Sixteen Loops' Worth of Questions: A Nanobody Meets a DUF6673 Protein

The target is a DUF6673 domain-containing protein from Lachnospiraceae, and the binder is a nanobody.

Target sequence: MKQIKVKILGVELESPLLNPEIAKHYEEGLLTVVKKSHQAQTCKSNSESIKMMCSSVIEFIDDVFGAGSAKRVLGDDTDLLTCLDAFEELSEIYEKQVNLLIEEKYEQVKKKAEIKDGN

Starting nanobody: QVQLVETGGGLVQPGGSLRLSCAASGFNFRVLYSGWARQVPGKGLEWVSYILGKSVRFYQDSVKGRFTISRDNAKSTVYLQMNSLKPEDTAVYYCATLYLNLGTYTFKTSWGQGTQVTVSS

All structures and binding effects described here are computed inferences; none has been measured.

The first mutant carries lysine 108 to glutamate and threonine 109 to proline, neighbours in CDR3. Lys108 only skirts the target's Gln41, while Thr109 hydrogen-bonds to it through both backbone and side chain. Versus the starting design, the pair is predicted to bind worse, so the start remains the current lead. Pro109 still rests against Gln41, but both hydrogen bonds are gone. A likely factor is that proline has no polar side chain to replace threonine's.

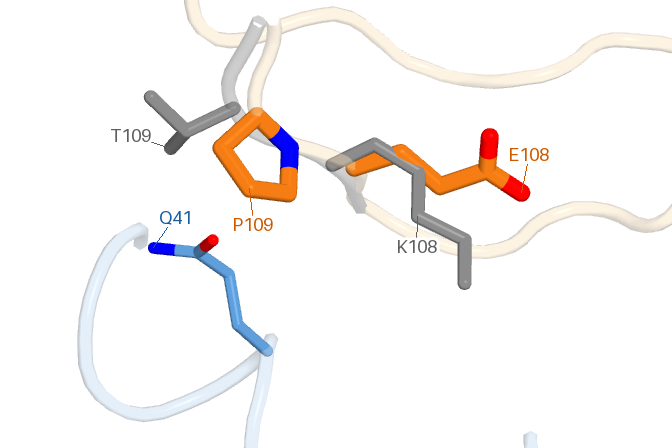
Lysine 108 to glutamate and threonine 109 to proline beside the target's Gln41, with old side chains gray, new ones orange and target residues blue. Each close-up shows one of several predicted models, with close polar atoms joined by dashes; a bond that most other predictions lack is treated as absent in the text.

Next comes threonine 104 to histidine, alone, also in CDR3. Thr104 uses its backbone to hydrogen-bond to the target's Asn46. The computed binding outlook is negative, and the lead is unchanged. The bond to Asn46 survives, as a backbone contact can when the side chain changes. The binder's Leu32 loses its packing on Leu84, but the contacts don't clearly explain the result.

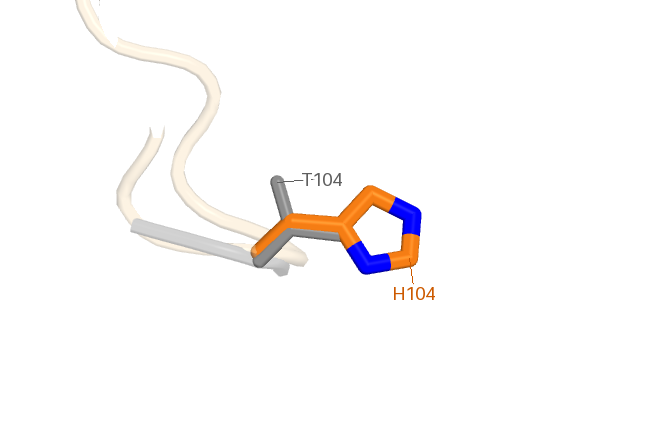
Threonine 104 to histidine, with no target residue close enough to be drawn.

The third mutant joins arginine 30 to leucine in CDR1 with leucine 52 to phenylalanine in CDR2. Arg30 forms salt bridges with the target's Asp85 and Glu88, and its side chain also hydrogen-bonds to the backbone of Leu84. Leu52 nestles among Leu30, Val34, Phe87 and Ser91. Relative to the current lead, this is modelled as a far poorer binder, and it is dropped. The prediction settles on no reliable placement, so there are no new contacts to read. Leucine's lack of charge probably hurts, though the pair can't be separated.

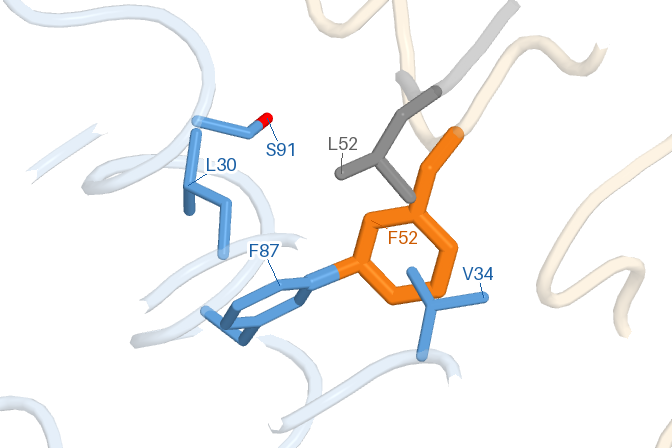
Leucine 52 to phenylalanine near the target's Leu30, Val34, Phe87 and Ser91.

Serine 55 to aspartate in CDR2 is then paired with tyrosine 105 to phenylalanine in CDR3. Ser55 hydrogen-bonds to the target's Glu95, and Tyr105 lies against Leu81. With both substitutions applied, binding is expected to go down sharply, and the lead stands. Again the modelled complex is too uncertain to interpret. One plausible problem is Asp55, which would bring a negative charge towards Glu95.

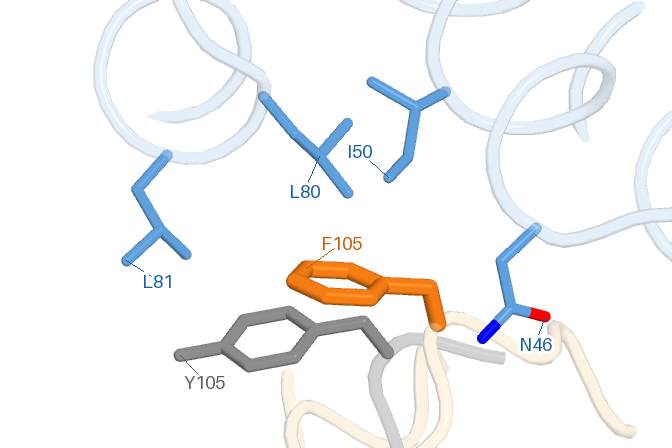
Tyrosine 105 to phenylalanine, laid onto the earlier design's pose, near the target's Asn46, Ile50, Leu80 and Leu81.

Arginine 30 to glycine tests that CDR1 position by itself. The arginine being removed is the one that pairs with the target's Asp85 and Glu88 and reaches the backbone of Leu84. Versus the current lead, the mutant is predicted to bind far worse, and it is not kept. No trustworthy pose emerges. Because this is a single substitution, the loss traces to position 30, probably because glycine has no side chain with which to replace those charged contacts.

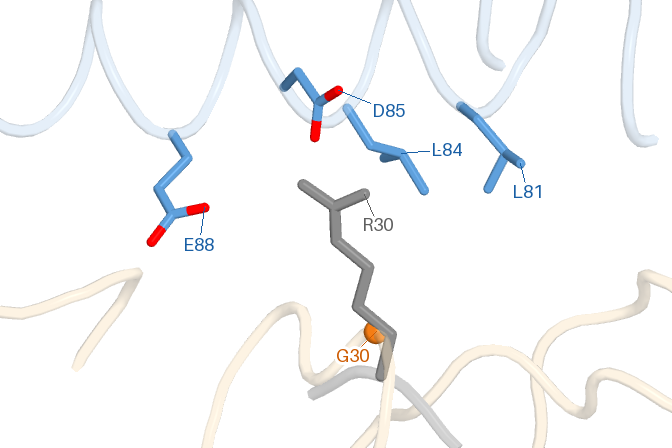
Arginine 30 to glycine near the target's Leu81, Leu84, Asp85 and Glu88.

Two CDR3 threonines change together in the next mutant: threonine 104 to glycine and threonine 109 to glycine. The first holds Asn46 by its backbone, the second Gln41 by backbone and side chain. The computed outlook is strongly negative, leaving the lead as it was. The model can't place this binder with confidence. Glycine makes a loop more flexible, which may contribute, but the two sites' shares are unknown.

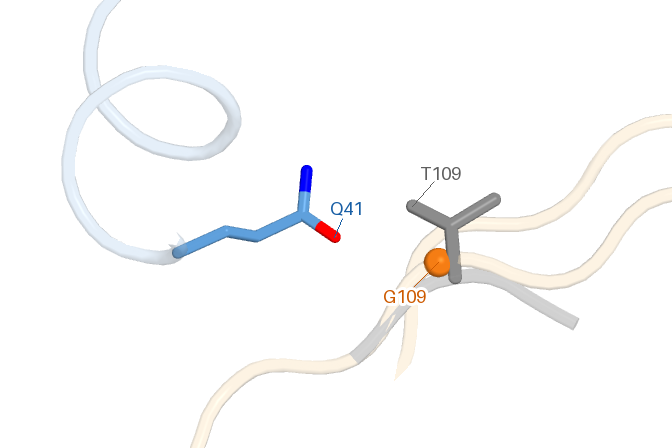
Threonine 109 to glycine beside the target's Gln41.

Arginine 30 to tryptophan comes with serine 55 to asparagine. The old residues supply the salt bridges to the target's Asp85 and Glu88 and the hydrogen bond to Glu95. Relative to the current lead, the mutant is modelled as a much poorer binder, so neither change is carried forward. The predicted placement is once more unreliable. Tryptophan is large and aromatic but uncharged, so it can't restore the salt bridges; how much Asn55 matters is unclear.

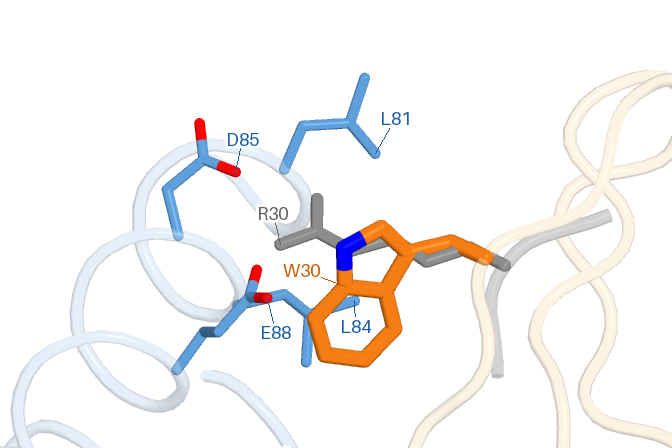
Arginine 30 to tryptophan near the target's Leu81, Leu84, Asp85 and Glu88.

Serine 55 to glycine is now combined with threonine 109 to proline. Ser55 touches the target's Glu95 from CDR2, and Thr109 bonds to Gln41 from CDR3. If both are applied, binding is expected to fall steeply, and the lead is retained. No dependable pose is found. Both substitutions remove a hydroxyl group that hydrogen-bonds to the target, a reasonable but unproven explanation.

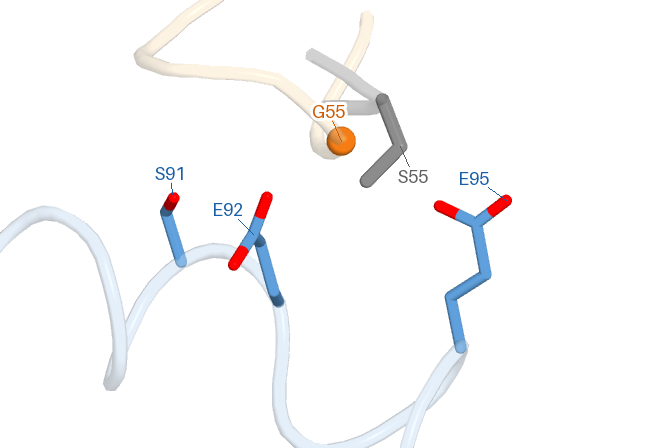
Serine 55 to glycine near the target's Ser91, Glu92 and Glu95.

Glycine 53 to phenylalanine is a single change in CDR2. Gly53 has no side chain to offer and just grazes the target's Ser91. Versus the current lead, this mutant is predicted to bind better, and it becomes the new lead. Phe53 lies against Phe87 and Glu88, although Leu32 loses its contact with Leu84 and Ser55 its packing on Glu95. The added aromatic surface against Phe87 probably outweighs those losses.

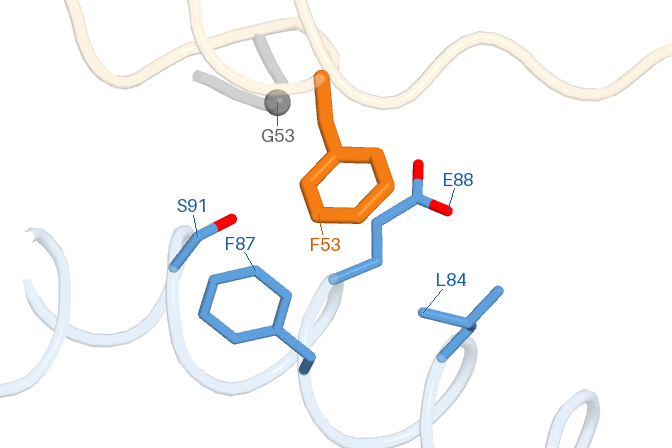
Glycine 53 to phenylalanine near the target's Leu84, Phe87, Glu88 and Ser91.

Building on Phe53, the next mutant has leucine 100 to isoleucine and tyrosine 105 to arginine, both in CDR3. Leu100 packs on the target's Leu80, and Tyr105 on Leu81. The computed outlook is strongly negative, and the Phe53 design stays in front. Ile100 shifts to Leu84, while Arg105 gives up Leu81 and merely approaches Asn46 and Ile50. A charged side chain is a poor substitute for an aromatic ring against leucine, which may be part of the cause.

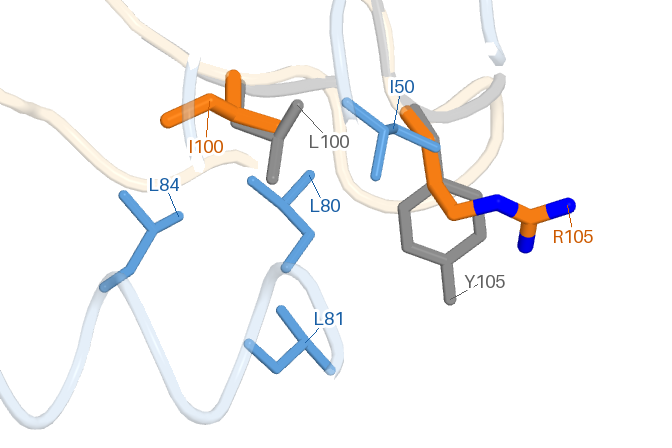
Leucine 100 to isoleucine and tyrosine 105 to arginine near the target's Ile50, Leu80, Leu81 and Leu84.

Leucine 98 to histidine is paired with tyrosine 105 to phenylalanine, again in CDR3. Leu98 packs on the target's Ser37 and His38, and Tyr105 on Leu81. Relative to the current lead, the pair is modelled as a better binder, and both substitutions are carried forward. His98 keeps its neighbours and adds a hydrogen bond to Ser37, a polar match that leucine can't make. Phe105 stays on Leu81. Thr109 loses its hydrogen bonds to Gln41, so those bonds don't appear indispensable.

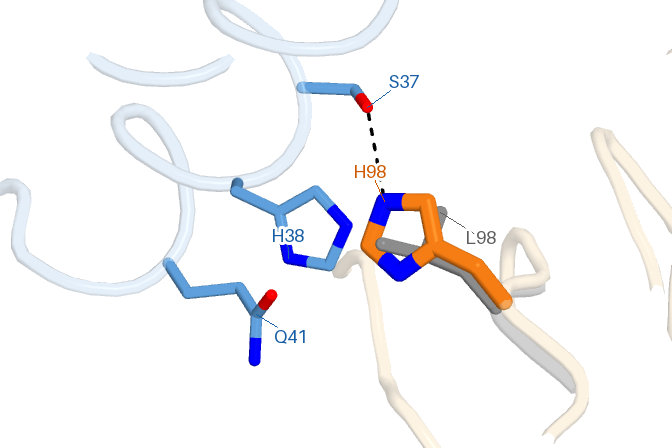
Leucine 98 to histidine near the target's Ser37, His38 and Gln41.

Serine 55 to valine and phenylalanine 107 to tyrosine come next. In this lead Ser55 sits loosely near the target's Ser91, Glu92 and Glu95, while Phe107 packs on Ser37, Ala40 and Met53. If both are applied, binding is expected to go down, and the lead holds. Yet Val55 packs on Glu92 and Glu95, and Tyr107 adds Gln41 to its contacts. More contact doesn't mean better binding here; one possible cost is tyrosine's extra hydroxyl in a largely nonpolar spot.

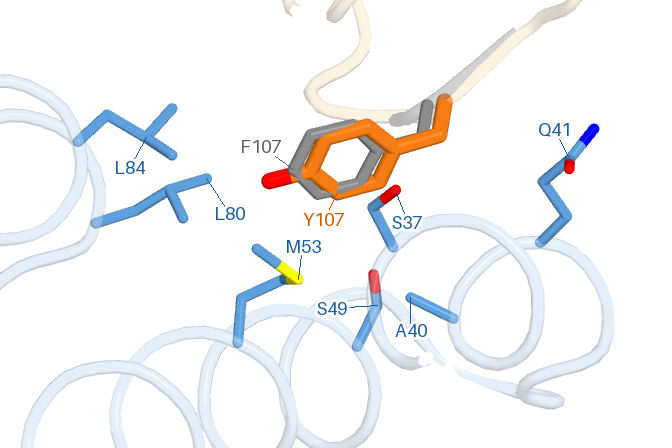
Phenylalanine 107 to tyrosine near the target's Ser37, Ala40, Gln41, Ser49, Met53, Leu80 and Leu84.

Histidine 98 to asparagine is tried with phenylalanine 105 to tyrosine, which restores the starting residue at 105. His98 bonds to and packs on the target's Ser37 and also packs on His38; Phe105 covers Leu81. Versus the current lead, the mutant is predicted to bind worse, and it is set aside. Asn98 keeps the hydrogen bond but loses the packing, perhaps because it is smaller. Tyr105 still covers Leu81, and Thr109 regains its bonds to Gln41 without rescuing the design.

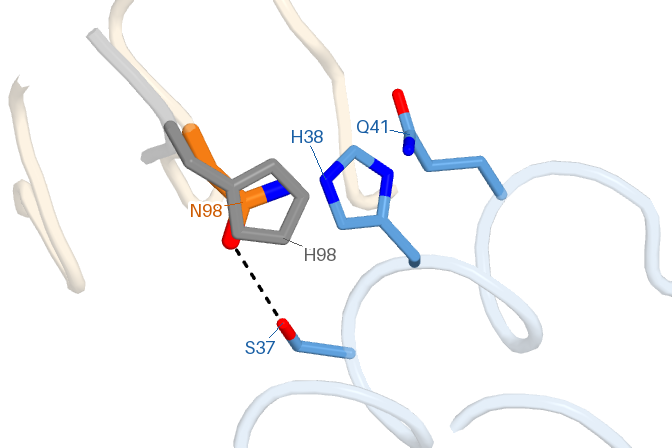
Histidine 98 to asparagine near the target's Ser37, His38 and Gln41.

Arginine 30 to glutamate is combined with phenylalanine 58 to valine in CDR2. Arg30 still forms its salt bridges with the target's Asp85 and Glu88, and Phe58 packs on Leu31. The computed outlook is strongly negative, so the lead is unchanged. Glu30 now faces two residues of its own charge, and Val58 has no steady partner. Repulsion at position 30 is the likeliest contributor, with the smaller valine possibly adding to the loss.

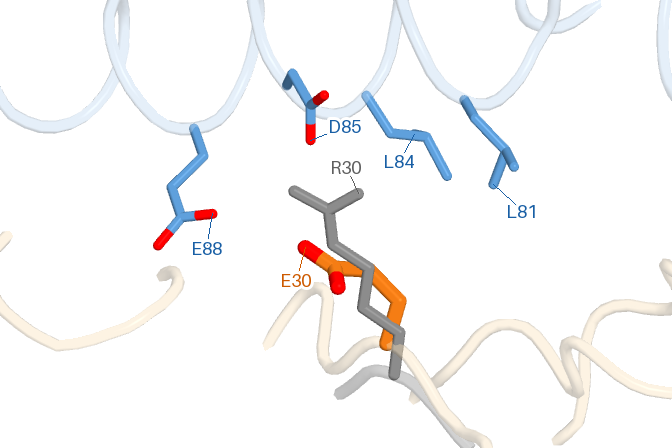
Arginine 30 to glutamate near the target's Leu81, Leu84, Asp85 and Glu88.

Leucine 32 to histidine in CDR1 joins threonine 109 to aspartate in CDR3. In the lead, both old residues make only marginal contact, Leu32 with the target's Ser37 and Thr109 with His38 and Gln41. Relative to that lead, the mutant is modelled as a far poorer binder and is rejected. Oddly, His32 packs on Phe87 and Asp109 hydrogen-bonds to Gln41. Arg30 loses its packing on Asp85, but the contacts don't account for so large a drop.

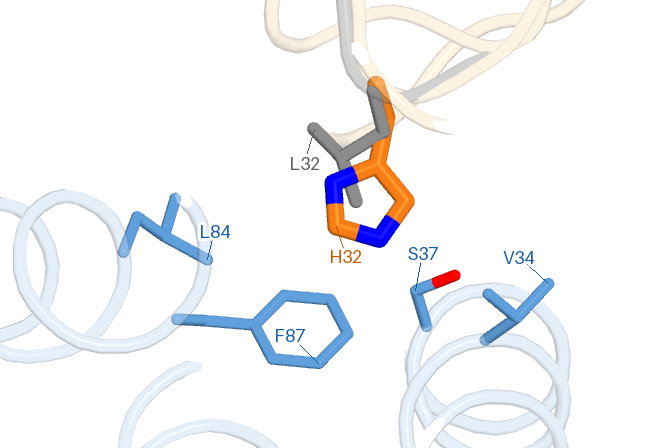
Leucine 32 to histidine near the target's Val34, Ser37, Leu84 and Phe87.

The last mutant pairs tyrosine 50 to isoleucine with serine 55 to threonine, both in CDR2. Tyr50 has no lasting contact with the target, and Ser55 hovers near Ser91, Glu92 and Glu95. If both are applied, binding is expected to go up, and the mutant takes the lead. Thr55's side chain hydrogen-bonds to the backbone of Ser91 and packs on Glu95, Ile50 comes near Leu31, and Phe58 gains Leu30. Threonine's combination of a hydroxyl and a methyl group suits this mixed site, though Ile50 may share the credit.

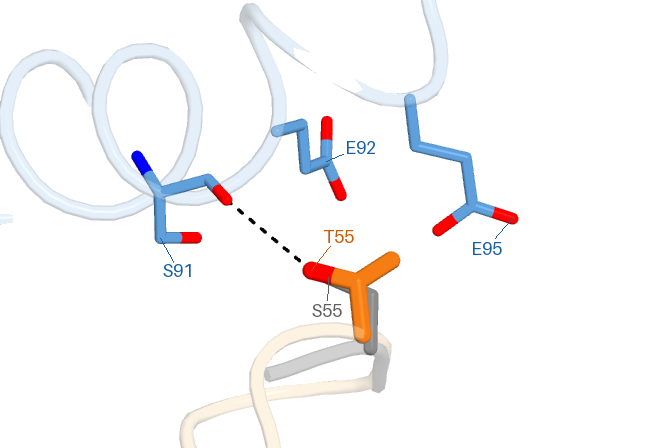
Serine 55 to threonine near the target's Ser91, Glu92 and Glu95.

That mutant is the overall best, predicted to bind far better than the start. It carries Ile50, Phe53, Thr55, His98 and Phe105.

Final nanobody: QVQLVETGGGLVQPGGSLRLSCAASGFNFRVLYSGWARQVPGKGLEWVSIILFKTVRFYQDSVKGRFTISRDNAKSTVYLQMNSLKPEDTAVYYCATHYLNLGTFTFKTSWGQGTQVTVSS

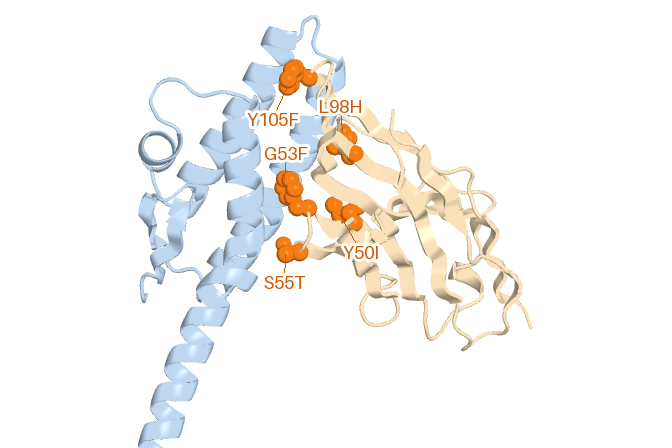
The whole final complex, with the target pale blue, the binder pale orange and the side chains that differ from the start shown as orange spheres.

What does this target want from a binder? Above all, the predictions favor a positive charge at position 30, facing Asp85 and Glu88. Glycine alone is costly there, and leucine, tryptophan and glutamate all appear in mutants that fall far behind. Position 53 favors a phenylalanine against Phe87 and Glu88.

Position 55 favors a small side chain with both polar and nonpolar character. Threonine belongs to a winning pair, whereas aspartate, asparagine, glycine and valine all belong to losing ones. Position 105 favors an aromatic ring on Leu81; arginine looks unsuitable, while the choice between tyrosine and phenylalanine isn't isolated. At 98, histidine, which both bonds and packs, seems preferable to leucine or asparagine, with the same caveat about paired changes.

Leu52, Phe58, Leu100 and Phe107 supply nonpolar contacts, and no replacement tried at them helps, though each was tested only in a pair. Threonine 104 is best left alone, since histidine by itself is unfavorable. At 109, proline, glycine and aspartate appear only in losing pairs, even though the hydrogen bonds to Gln41 seem dispensable. The main things to avoid are losing the charge at 30, placing negative charge near the target's acidic residues, and judging a substitution by its number of contacts alone.